Designing a nanobody against an actinomycete acetone carboxylase

A greasy leucine, flanked by an arginine and a histidine, is the most distinctive residue of this site on acetone carboxylase from Actinomycetes. Its loop is rich in positive charge, and nearby two tryptophans and two phenylalanines form an aromatic patch.

The target sequence, possibly just one domain of the protein, is: MTELICSAKGCRSAADWALRWNNPRLHTPDRRKTWLACDSHRQHLEHFLGARSFLRETIPVADLTADD

The starting nanobody is: QVQLVETGGGLVQAGGSLRLSCAASGRTISNYVMAWFRQAPGTEREFVALISTDGITVYADSVKGRFVISRDNDKNMAYLQMNSLKSEDTAIYYCGALDDDKDYGAEDPHLYAYWGQGTQVTVSS

The predicted pose of the binder on its target:
Amino acid sequence: MTELICSAKGCRSAADWALRWNNPRLHTPDRRKTWLACDSHRQHLEHFLGARSFLRETIPVADLTADD
Amino acid sequence: QVQLVETGGGLVQAGGSLRLSCAASGRTISNYVMAWFRQAPGTEREFVALISTDGITVYADSVKGRFVISRDNDKNMAYLQMNSLKSEDTAIYYCGALDDDKDYGAEDPHLYAYWGQGTQVTVSS
């Protein structure tokens, strides 16, 4: 684990959260994409994905597995 | 870098068909959403069709049932079969490639990093 950096545009902060998401118009139902969020951007990124019904779960980065 | 070249445009009578091709080079398209957009004079670039990395297709309502997008990753090609053409389909058609990490917004042309130069389709009545 070399570095987990927030996915927000321009952010270089360490991420604390993993936002697991799926775009059902483009992805098979079991596919998961991962965005990373620092505490200050977590709500913004969750809102973006949630408004589109893409968000599936938010978990701490410590809970990520090799499959993530 | 991905470079894209469209071919297959031309003049066709209403009710006719055309097949557009998009040849990619530089990198394989297997990890890109491939899409067609079109632009008529005085308008913004309009989404037409896409095919995801998972092979799922999405169409604009105006072309559903008439257009078919496909891809051939082995040949590094994407295609747009356009049937039952109407005068309102007249436009420059652009092939676009979207990085996989941008597929939260695949119908937004501003997220596409790679475009061809376009091919003119003109549908006469």

Numbering runs sequentially along each chain, not by an antibody scheme. All structures and binding outcomes here are computed predictions, and none has been measured. Each trial makes one mutation in the baseline, meaning the best design so far.

The first trial puts leucine in place of the binder's Asp103, in CDR3, and ranks far worse. The aspartate forms a salt bridge with the target's Lys33 and hydrogen bonds to His27, while its backbone bonds to Asn23. With leucine, the complex cannot be modelled reliably. A hydrocarbon side chain offers neither charge nor hydrogen bonds, which probably explains the loss.

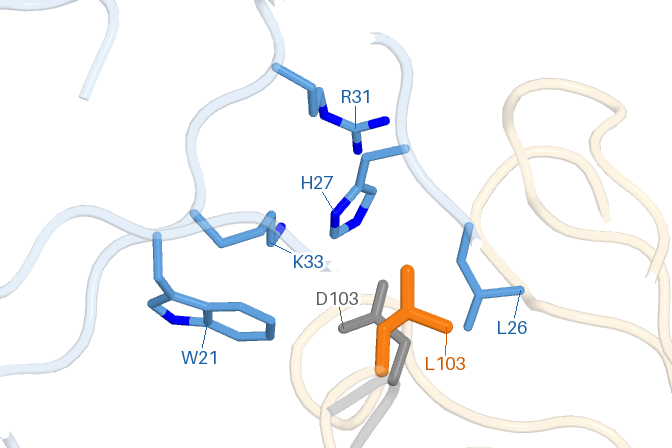
Leucine in place of Asp103, with target Trp21, Leu26, His27, Arg31 and Lys33; the old side chain is gray, the new one orange and the target's residues blue. Here and below, any dashes link polar atoms that lie close in one sampled model; the text counts only contacts that most of the models share.

Serine in place of the binder's Tyr104, next along CDR3, is a large predicted loss. The tyrosine rests against the target's aromatic patch: Trp21 and Trp35 in strands, Phe48 in a helix and Phe54 in a loop. Serine is presumably too small and polar to cover it, and the variant's position on the target is uncertain.

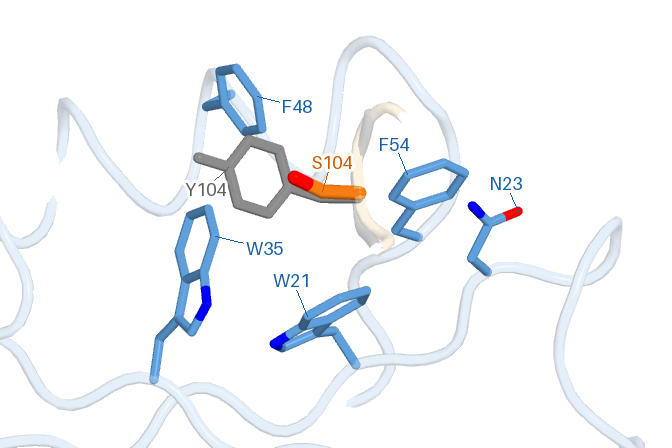
Serine in place of Tyr104, with target Trp21, Asn23, Trp35, Phe48 and Phe54.

With isoleucine in place of Tyr104, the design ranks far worse and again lacks a dependable binding arrangement. Being hydrophobic is apparently not enough: a short, branched side chain has neither the reach nor the flat face of a ring.

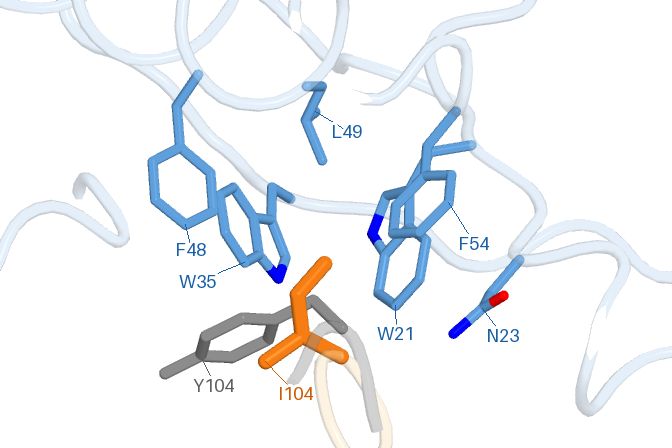
Isoleucine in place of Tyr104, with target Trp21, Trp35, Phe48, Leu49 and Phe54.

Valine in place of the binder's Leu50, in CDR2, improves predicted binding and enters the baseline. The old leucine presses against the target's Leu26, whereas valine only grazes it. Less contact is no obvious reason for a gain, though the smaller side chain may give Leu26 room to settle.

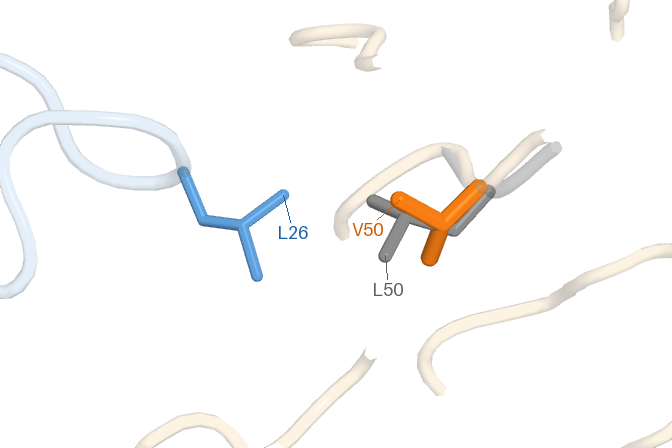
Valine in place of Leu50, with target Leu26.

Tyrosine in place of the binder's Ser52, also in CDR2, makes a much poorer predicted binder. The serine lies against the target's Leu26, and with tyrosine the model finds no convincing fit. A bulky ring likely crowds the loop.

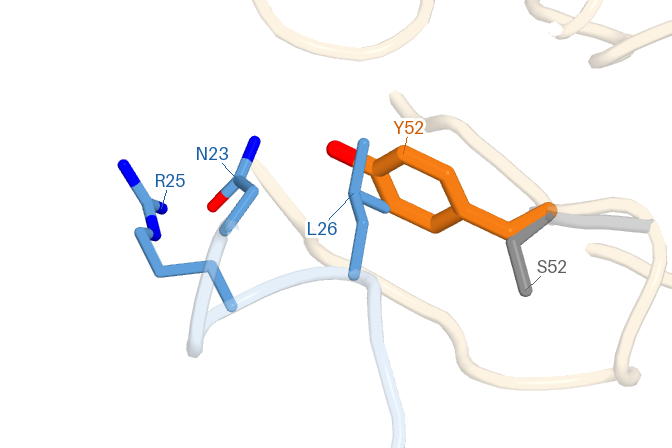
Tyrosine in place of Ser52, laid onto the earlier design's pose, with target Asn23, Arg25 and Leu26.

Glycine in place of the binder's Ile56 leaves predicted binding about the same, so isoleucine stays. This CDR2 side chain lies along the target's Leu26, His27 and Thr28, while glycine merely brushes Leu26. Meanwhile the binder's Asp54 regains a hydrogen bond to the Thr28 backbone that it has in the starting design. That bond may compensate, or the isoleucine may simply contribute little.

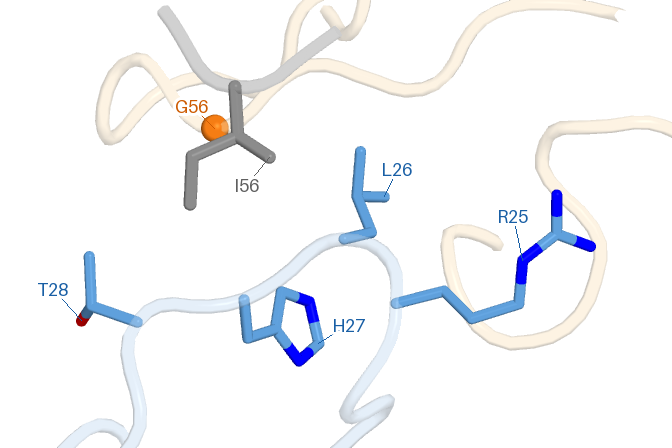
Glycine in place of Ile56, with target Arg25, Leu26, His27 and Thr28.

Aspartate in place of the binder's Glu107, in CDR3, ranks worse. Glutamate forms a salt bridge with the target's Arg25, but aspartate makes no lasting contact. The charge is the same, so the likely problem is a side chain one carbon too short.

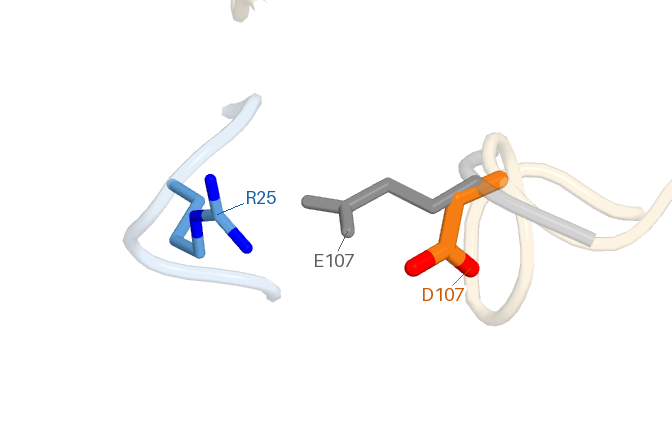
Aspartate in place of Glu107, with target Arg25.

Predicted binding is greatly reduced with histidine in place of the binder's Asp103. In this baseline the aspartate nestles against the target's His27 and Lys33, besides making its polar bonds, and the variant has no trustworthy placement. Histidine can form hydrogen bonds, but it is larger and lacks the negative charge, so polarity alone seems insufficient.

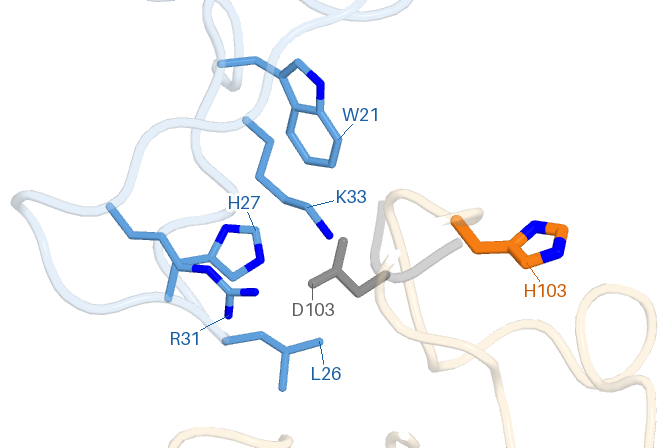
Histidine in place of Asp103, laid onto the earlier design's pose, with target Trp21, Leu26, His27, Arg31 and Lys33.

Aspartate in place of the binder's Tyr104 ranks far worse, and how it would dock is unresolved. An acid might seem to suit such a basic site, but this position faces the target's aromatic patch, where a small charged group would probably give up water and get little in return.

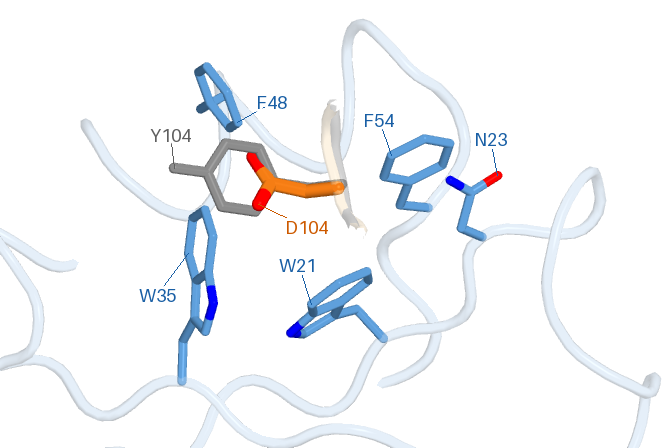
Aspartate in place of Tyr104, with target Trp21, Asn23, Trp35, Phe48 and Phe54.

Arginine in place of the binder's Asp54, in CDR2, is a predicted gain and is carried forward. The aspartate's salt bridge with the target's Arg31 gives way to two positively charged side chains lying against each other. Arginines can stack their flat ends, and an exposed salt bridge is often worth little, but these contacts do not clearly account for the improvement.

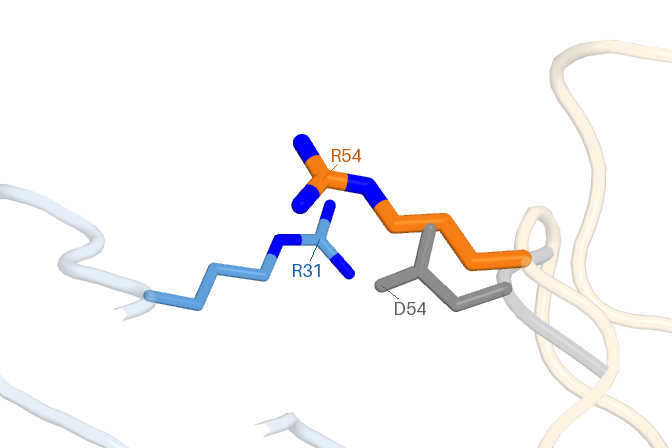
Arginine in place of Asp54, with target Arg31.

Isoleucine in place of the binder's Val33, in CDR1, gives a better predicted binder and joins the baseline. Valine has no consistent contact with the target, while isoleucine just reaches Leu26. Elsewhere, the binder's Asp103 loses its close packing with His27 but keeps the hydrogen bond. The extra carbon may fill space beside Leu26, although so light a touch is only a tentative explanation.

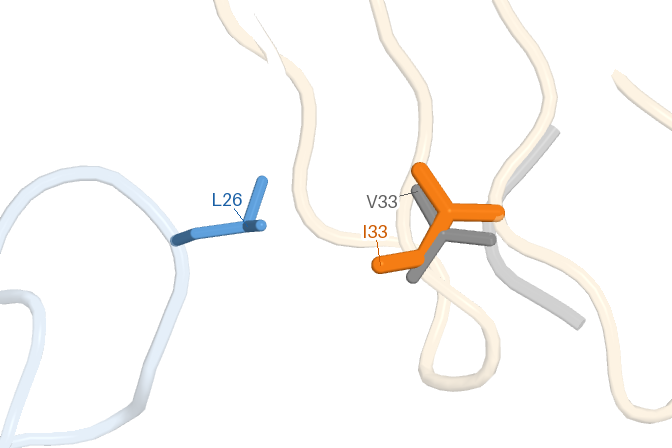
Isoleucine in place of Val33, with target Leu26.

Phenylalanine in place of the binder's Tyr104 ranks about level with the baseline, which keeps its tyrosine. Both rings meet the target's Trp21, Trp35, Phe48 and Phe54. Set beside the serine, isoleucine and aspartate results, this suggests that the ring does the work and the hydroxyl is dispensable.

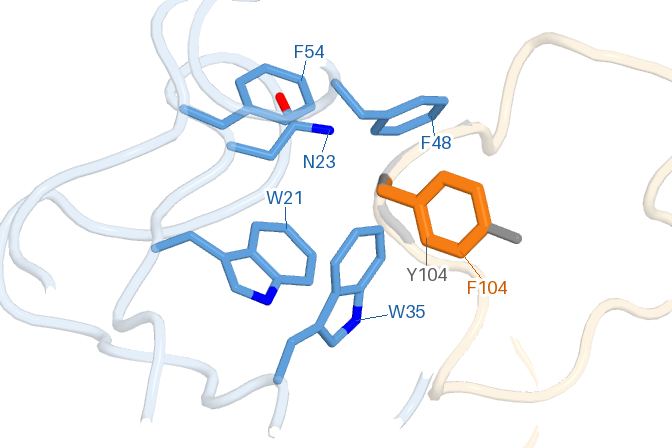
Phenylalanine in place of Tyr104, with target Trp21, Asn23, Trp35, Phe48 and Phe54.

Arginine in place of the binder's Glu107 reduces predicted binding. The salt bridge with the target's Arg25 becomes a close approach of like charges, without the packing seen between binder Arg54 and target Arg31. Together with the aspartate trial, this implies a need for both length and negative charge.

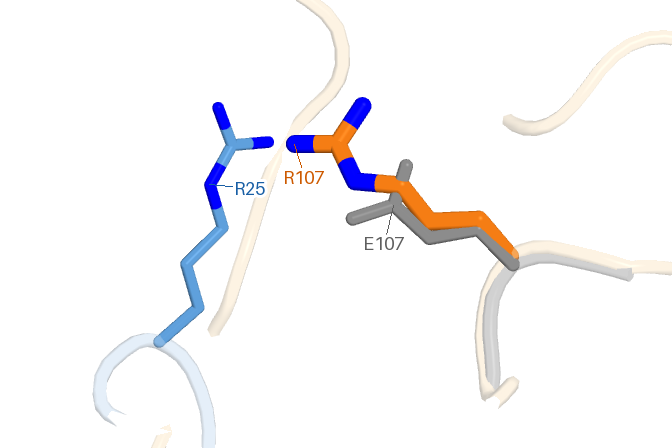
Arginine in place of Glu107, with target Arg25.

Tyrosine in place of the binder's Ser52, retried on the current baseline, ranks far worse. Serine still sits against the target's Leu26, and the variant again cannot be placed with confidence. The mutations at binder positions 33 and 54 apparently make no room for a ring.

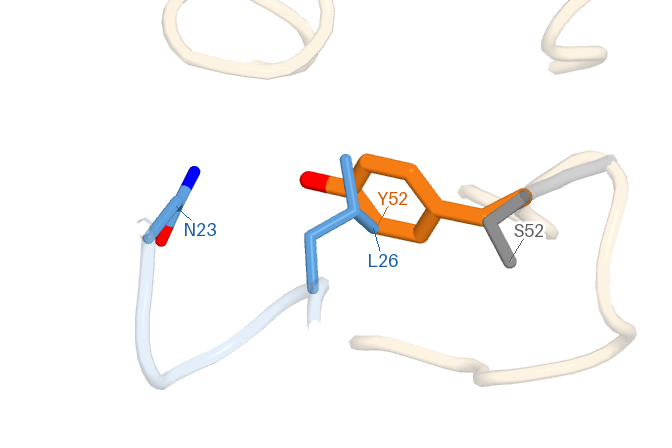
Tyrosine in place of Ser52, laid onto the earlier design's pose, with target Asn23 and Leu26.

Leucine in place of the binder's Asp103, also retried, is a large predicted loss. The aspartate still links to the target's Asn23, His27 and Lys33, and without it the modelled complex is unreliable. The gains elsewhere do not seem to relieve the dependence on this acid.

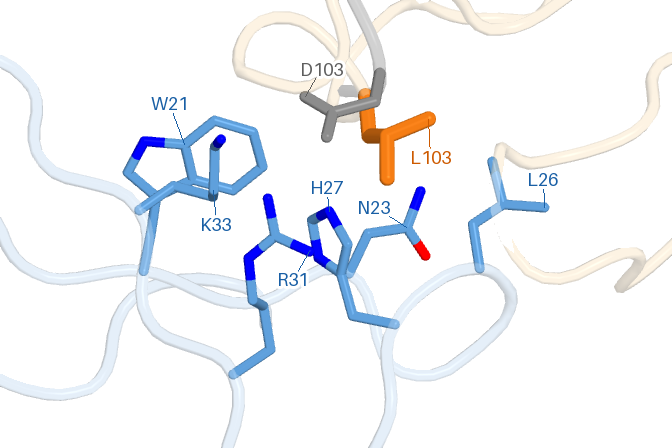
Leucine in place of Asp103, with target Trp21, Asn23, Leu26, His27, Arg31 and Lys33.

Glutamine in place of the binder's Ser52 is a far poorer predicted binder. Like serine, it contacts the target's Leu26, and the binder's Val58 now does too, so the contacts alone do not explain the drop. Since both glutamine and tyrosine are larger than serine, limited space is a reasonable guess.

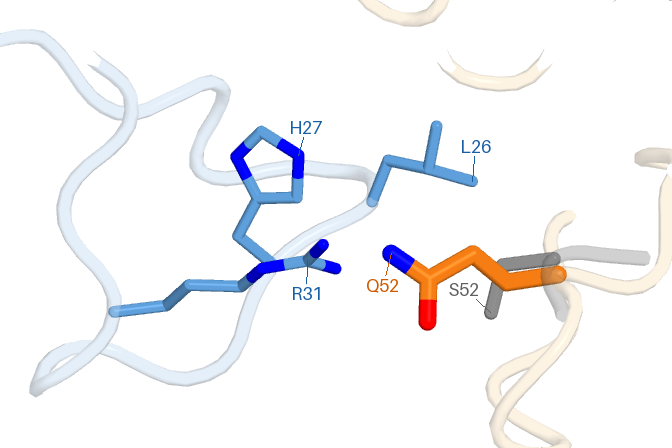
Glutamine in place of Ser52, with target Leu26, His27 and Arg31.

The best design overall carries isoleucine in place of Val33, valine in place of Leu50 and arginine in place of Asp54. It ranks far better than the start, and its interface is predicted with confidence.

Its sequence is: QVQLVETGGGLVQAGGSLRLSCAASGRTISNYIMAWFRQAPGTEREFVAVISTRGITVYADSVKGRFVISRDNDKNMAYLQMNSLKSEDTAIYYCGALDDDKDYGAEDPHLYAYWGQGTQVTVSS

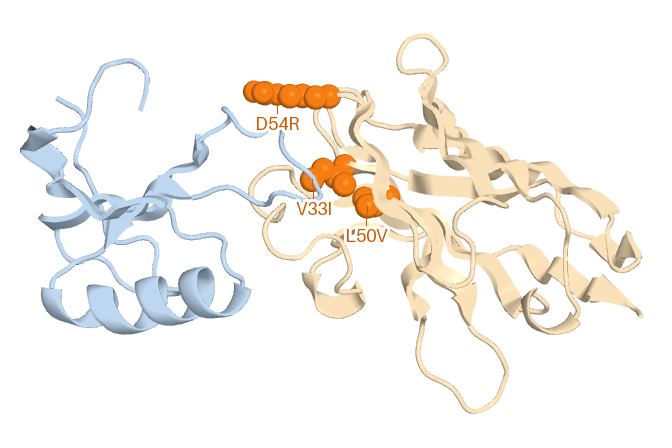
The whole final complex, with the target pale blue, the binder pale orange and the side chains that differ from the start as orange spheres.

Against this target, the predictions favor a CDR3 with an aromatic ring at 104, either tyrosine or phenylalanine, for the target's aromatic patch. They also favor aspartate at 103 for His27 and Lys33, and glutamate at 107 to reach Arg25. The binder's Asp100 pairs with the target's Arg31 and Lys33, but its importance is untested.

Around the target's Leu26, the preferred binder residues are a small serine at 52, valine at 50 and isoleucine at 33, while 56 tolerates glycine. Facing Arg31, position 54 does better with arginine than aspartate, so charge matching is not a universal guide. The changes that the predictions disfavor are losing the ring at 104, removing the acid at 103, enlarging 52, and shortening or reversing the charge of the side chain at 107.